Researcher: How does a nanobody grip a surface where acidic side chains, which are costly to take out of water, lie among aromatic and aliphatic ones? That is the problem at this site on a DUF3630 domain-containing protein from Chitinophagaceae.

The target is: MKPFEYSTFTETVISEDGNLQDFYRLANVLSKTRHVHLMSKEDDAIVVEWHYKYRGDALSLQYSVYNGVTLLYNGKDKKNADKIAGRLRNG

The starting nanobody is: EVQLVESGGGQVETGGSLRLSCQASGSTSSIYMMAWFRQRPGKEREFVATIYIGSGRTTYGSSVKGRFTISRDNAKSTVYLQMNSLKPEDTAVYYCYAKSLGSSSWGQGTQVTVSS

The predicted pose of the binder on its target:
Amino acid sequence: MKPFEYSTFTETVISEDGNLQDFYRLANVLSKTRHVHLMSKEDDAIVVEWHYKYRGDALSLQYSVYNGVTLLYNGKDKKNADKIAGRLRNG
Amino acid sequence: EVQLVESGGGQVETGGSLRLSCQASGSTSSIYMMAWFRQRPGKEREFVATIYIGSGRTTYGSSVKGRFTISRDNAKSTVYLQMNSLKPEDTAVYYCYAKSLGSSSWGQGTQVTVSS
């Protein structure tokens, strides 16, 4: 049995009330962000996620009706998540 | 690959409590979110609660907010659903869901029956 703690991602709320249209707008902002590269898209019955690389680290934008729009980041420098989140909230 | 095993379902009277468990095994280090859904008789599967494994942030469906609590024990790769003040309309099969980047897994479900 492996503990959860080895797989933790930074989760940053971008828009708690966000809808799918907000998700696509924000996903496009990410796609045009310096050093951010779209890698794949996932759409299942629960979530819509676009998966990116940001300077080699995994970065994803998630939408669900339950959680709104959330940014997921698994790189070592947590300031990178804050920087991207700031751009998404202001941009 | 992730496997999910639910337990803790059963029969309980209106106003009673139950605690469901969902233990994850396999590639559990890749899971970033877990959730509970339920399917009431004749209804589509509906959202109950989510928890983000890293932060512990939770979100609840409106019909259960204030009565149900999702929690996690990261050392045991387990999430729980504490269900209080149960009502007949909470009768359903409860499903555990785990989300990783690029994949997801469902448990087989556990029956909860709330009698009047």

Modeller: Every structure and outcome here is computed, and none has been checked by experiment. Each mutant carries one change in the nanobody and is compared with the parent sequence, the best design up to that point.

Researcher: In CDR2, Y52 rests against target E11 and N67 and hydrogen-bonds to Q62 and N67. What does Y52W do?

Modeller: Computed binding goes up, and W52 joins the parent sequence. It gives up both hydrogen bonds but lies against target E11, Q62, N67, T70 and L72. The larger ring probably covers this patch more fully.

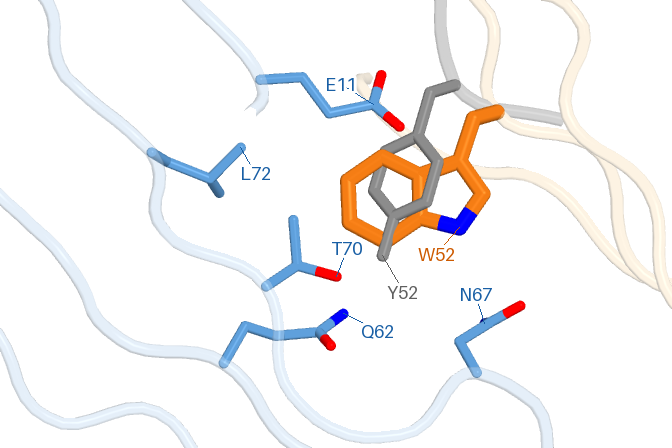
Y52W beside target E11, Q62, N67, T70 and L72, with the old side chain gray, the new one orange and target residues blue. In every panel, a dashed line is a polar contact in that particular model; the text counts only contacts that most of the models share.

Researcher: L101 in CDR3 contacts target F9 and H51. How does L101N fare?

Modeller: It is predicted to be advantageous, so the parent sequence now carries W52 and N101. Asparagine keeps both contacts and adds hydrogen bonds to target H51 and S60. These seem to outweigh losses elsewhere, including W52's contacts with target Q62 and N67.

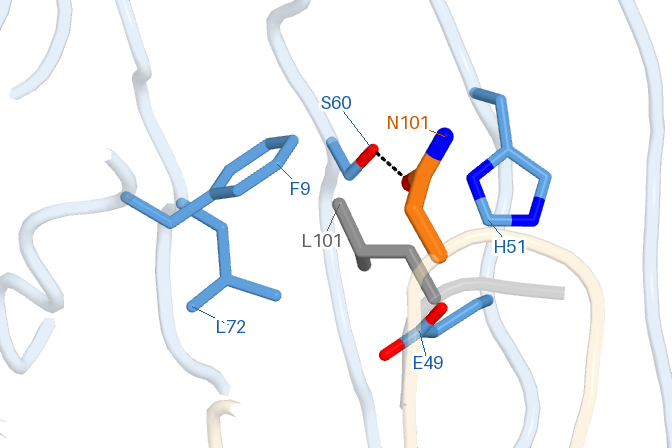
L101N with target F9, H51 and S60.

Researcher: K99 in CDR3 forms salt bridges with target E42 and E49 and touches V47. What about K99L?

Modeller: Computed binding goes down sharply. Only the contact with target V47 survives, and leucine likely leaves the two carboxylates without a compensating charge.

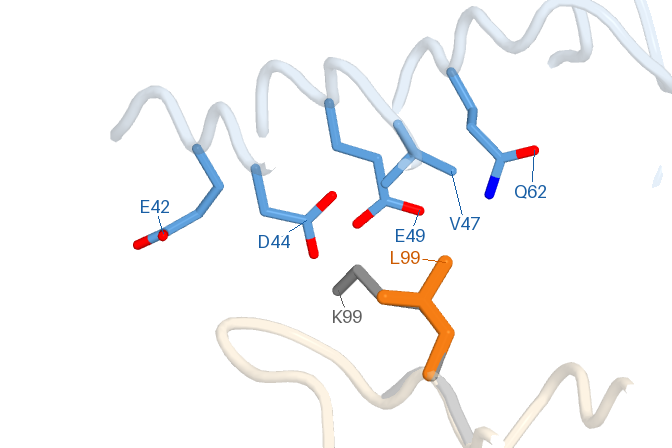
K99L with target E42, V47 and E49.

Researcher: And S104G, where the CDR3 serine hydrogen-bonds to target D44?

Modeller: That is predicted to be damaging. Glycine only grazes target E42 and D44. The missing hydroxyl may be responsible, or a looser loop, since binder N101 also loses its bond to target S60.

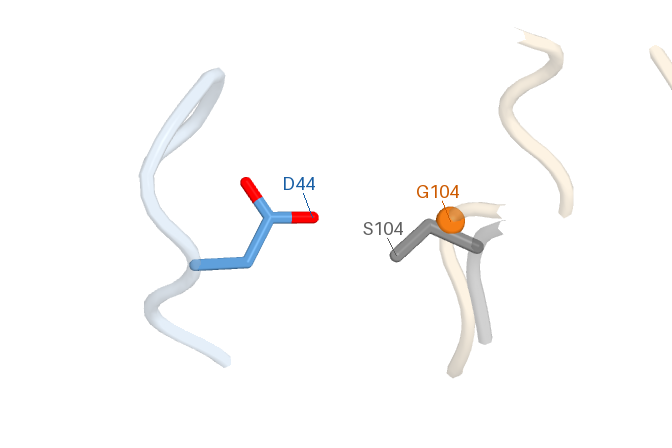
S104G with target D44.

Researcher: I53 in CDR2 leans on target F4. What happens with I53L?

Modeller: Computed binding holds level, and the parent sequence stays. Leucine also meets target F4, apparently doing the same hydrophobic job.

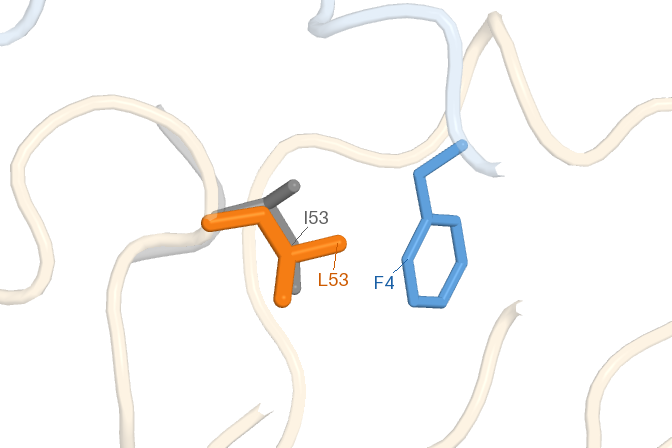
I53L with target F4.

Researcher: Y97 in CDR3 hydrogen-bonds to target D44 and sits against D44 and I46. What does Y97H give?

Modeller: It is predicted to be severely damaging. Histidine retains target I46 but loses D44, perhaps because it cannot reach as far as the tyrosine hydroxyl.

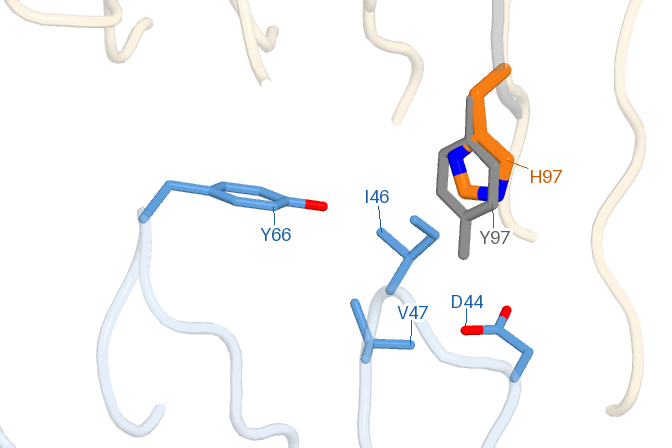
Y97H with target D44 and I46.

Researcher: The backbone of S103 in CDR3 hydrogen-bonds to target E42. How about S103P?

Modeller: Computed binding goes down. Proline has no amide hydrogen to donate and hardly meets target E42. It may also bend the loop, as binder G102 loses its bond to target E42, and binder N101 its bonds to target H51 and S60.

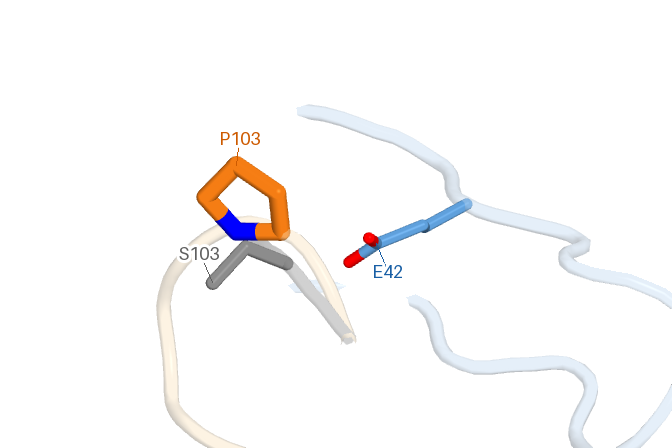
S103P with target E42.

Researcher: Binder W52 now covers target E11, T70 and L72. What follows from W52R?

Modeller: Computed binding goes down steeply, although arginine forms a salt bridge with target E11 and hydrogen bonds to Q62 and N67. Contact with target T70 and L72 disappears, suggesting that a broad ring is worth more here than added polar bonds.

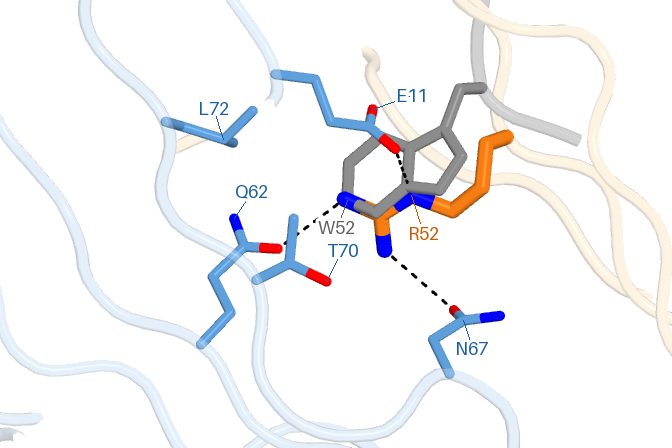
W52R with target E11, Q62, N67, T70 and L72.

Researcher: What about I53E, at the isoleucine that touches target F4?

Modeller: This mutant is predicted to be damaging. Glutamate finds no lasting partner, and binder N74 and S77 each lose an interaction with target F4. A charge probably suits that phenyl ring poorly.

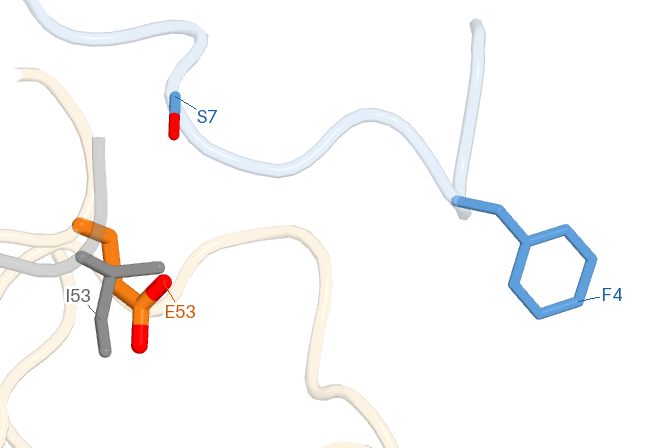
I53E with target F4 and S7.

Researcher: I31 in CDR1 also contacts target F4. How does I31F compare?

Modeller: It is predicted to be tolerated, though it is not kept. The new ring merely brushes target F4 and S7, so close packing from this position may be dispensable.

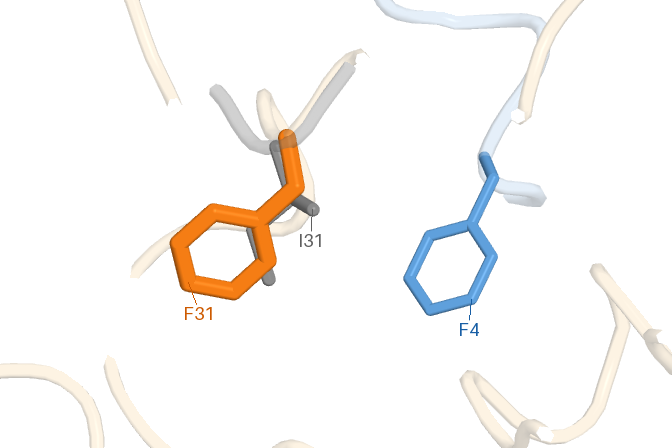
I31F with target F4.

Researcher: Y97K replaces the tyrosine lying against target D44 and I46. What is the result?

Modeller: The change is predicted to be highly damaging. No reliable arrangement of the complex emerges, so there are no contacts to explain why.

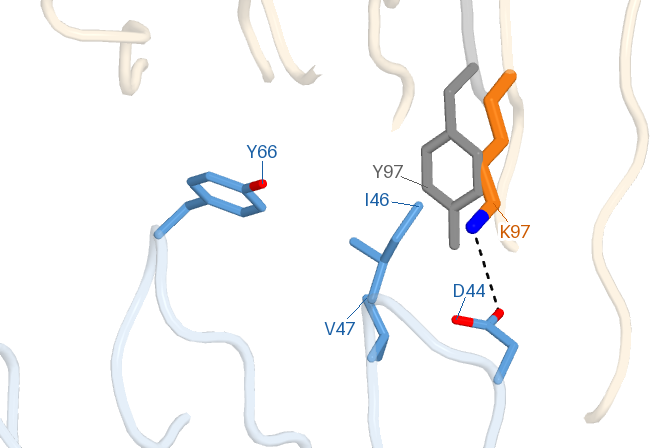
Y97K with target D44 and I46.

Researcher: And W52K, at the ring covering target E11, T70 and L72?

Modeller: Computed binding goes far down. The nanobody's placement is too uncertain to interpret, though the outcome fits a preference for an aromatic ring over a flexible cation.

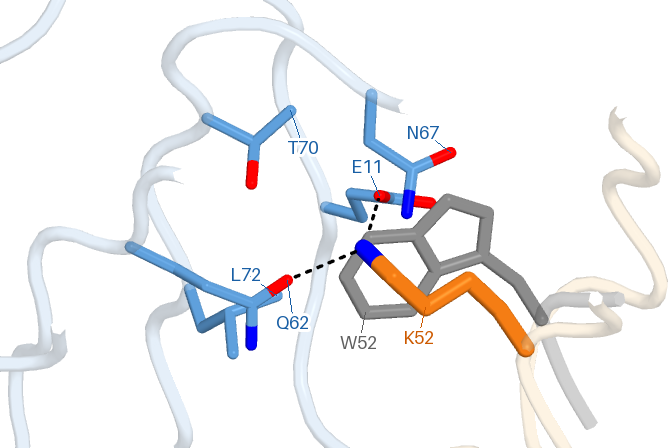
W52K with target E11, T70 and L72.

Researcher: S100 in CDR3 only skims target E42 and E49. What does S100G do?

Modeller: Computed binding is essentially unchanged, and serine stays. Glycine still skims target E49, so the side chain probably contributes little.

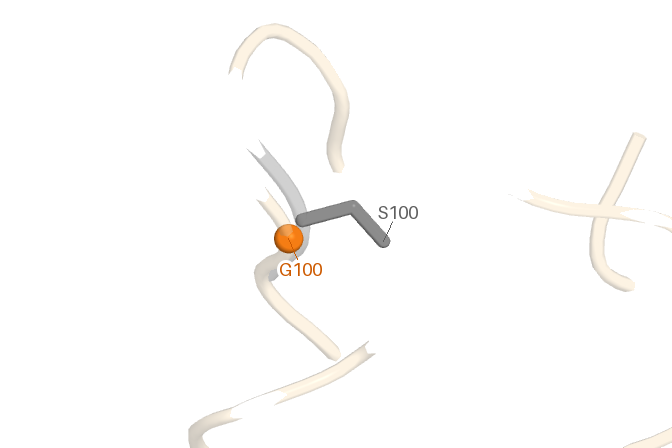
S100G, with no target residue near enough to draw.

Researcher: What about I31L, at the CDR1 contact with target F4?

Modeller: It is predicted to be tolerated, without displacing the parent sequence. Leucine trades that contact for a backbone hydrogen bond to target S7, again suggesting a permissive position.

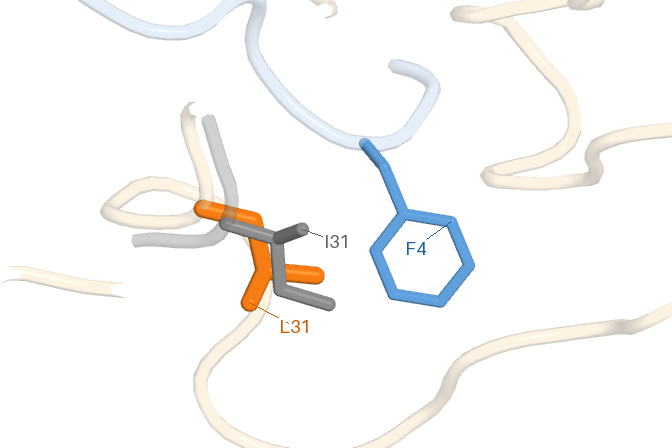
I31L with target F4.

Researcher: How does Y97A fare, given the tyrosine's contacts with target D44 and I46?

Modeller: Computed binding goes down, though less than with histidine or lysine. Alanine touches target I46 but not D44. Tyrosine seems best because it serves both, while a small nonpolar group may be less disruptive than a misplaced polar one.

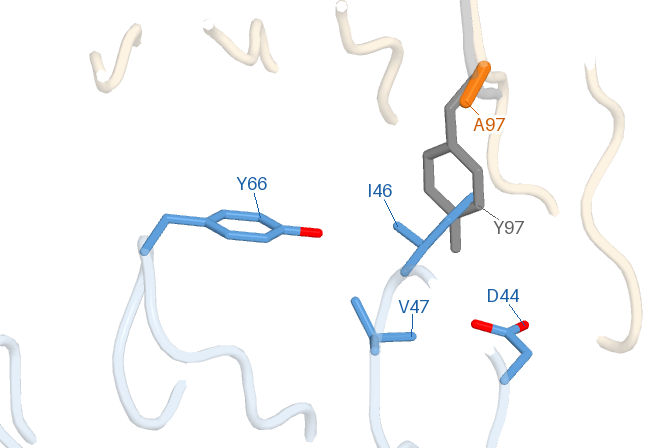
Y97A with target D44 and I46.

Researcher: S29 in CDR1 sits against target E5. What happens with S29N?

Modeller: Computed binding stays about the same, and the change is not adopted. Asparagine makes no consistent contact, which suggests that touching target E5 matters little.

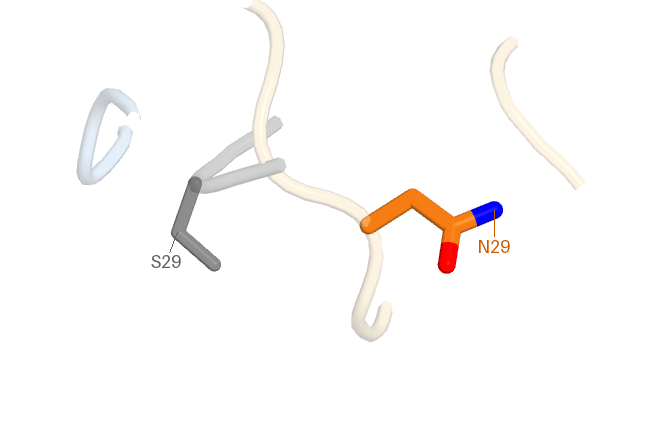
S29N, with the old binder laid onto the new pose and no target residue near enough to draw.

Researcher: R57 in CDR2 forms a salt bridge with target E11 and contacts V13. What does R57W do?

Modeller: It is predicted to be strongly damaging. Tryptophan keeps target V13 but cannot pair with E11's charge. That is a likely cause, although binder N101 also loses target F9 and S60.

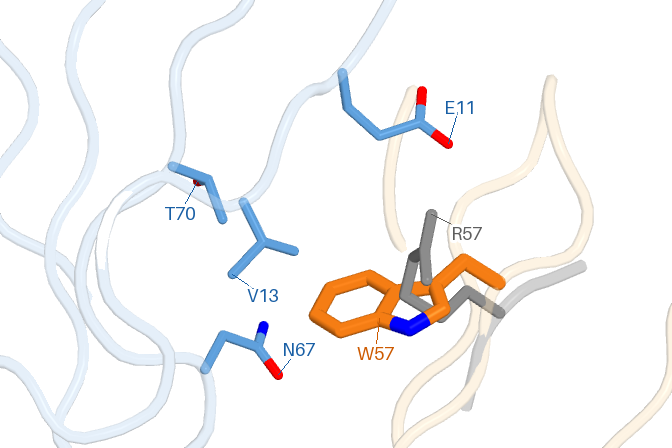
R57W with target E11 and V13.

Researcher: Which design comes out best overall?

Modeller: The one carrying Y52W and L101N. Its computed binding is far better than that of the starting nanobody, with moderate confidence in the modelled interface.

Its sequence is: EVQLVESGGGQVETGGSLRLSCQASGSTSSIYMMAWFRQRPGKEREFVATIWIGSGRTTYGSSVKGRFTISRDNAKSTVYLQMNSLKPEDTAVYYCYAKSNGSSSWGQGTQVTVSS

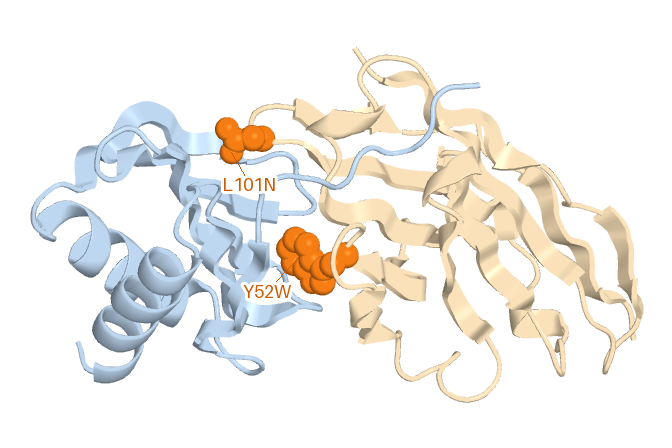
The final complex, with the target pale blue, the binder pale orange and the changed side chains, W52 and N101, as orange spheres.

Researcher: What does this target want from a binder?

Modeller: The predictions favor a broad aromatic ring at binder position 52, over target E11, T70 and L72, and a compact hydrogen-bonding side chain at binder 101, facing target H51 and S60. They favor positive charges at binder 99, for target E42 and E49, and at binder 57, for target E11. Tyrosine suits binder 97, spanning target D44 and I46, and serine suits binder 104, also bonding to D44. Either isoleucine or leucine serves at binder 53, against target F4. Binder positions 29, 31 and 100 accept the changes tried.

The predictions argue against removing those salt bridges, or placing glutamate at binder 53, proline at 103 or glycine at 104. They also disfavor swapping the rings at binder 52 and 97 for cations, even with a target carboxylate close by.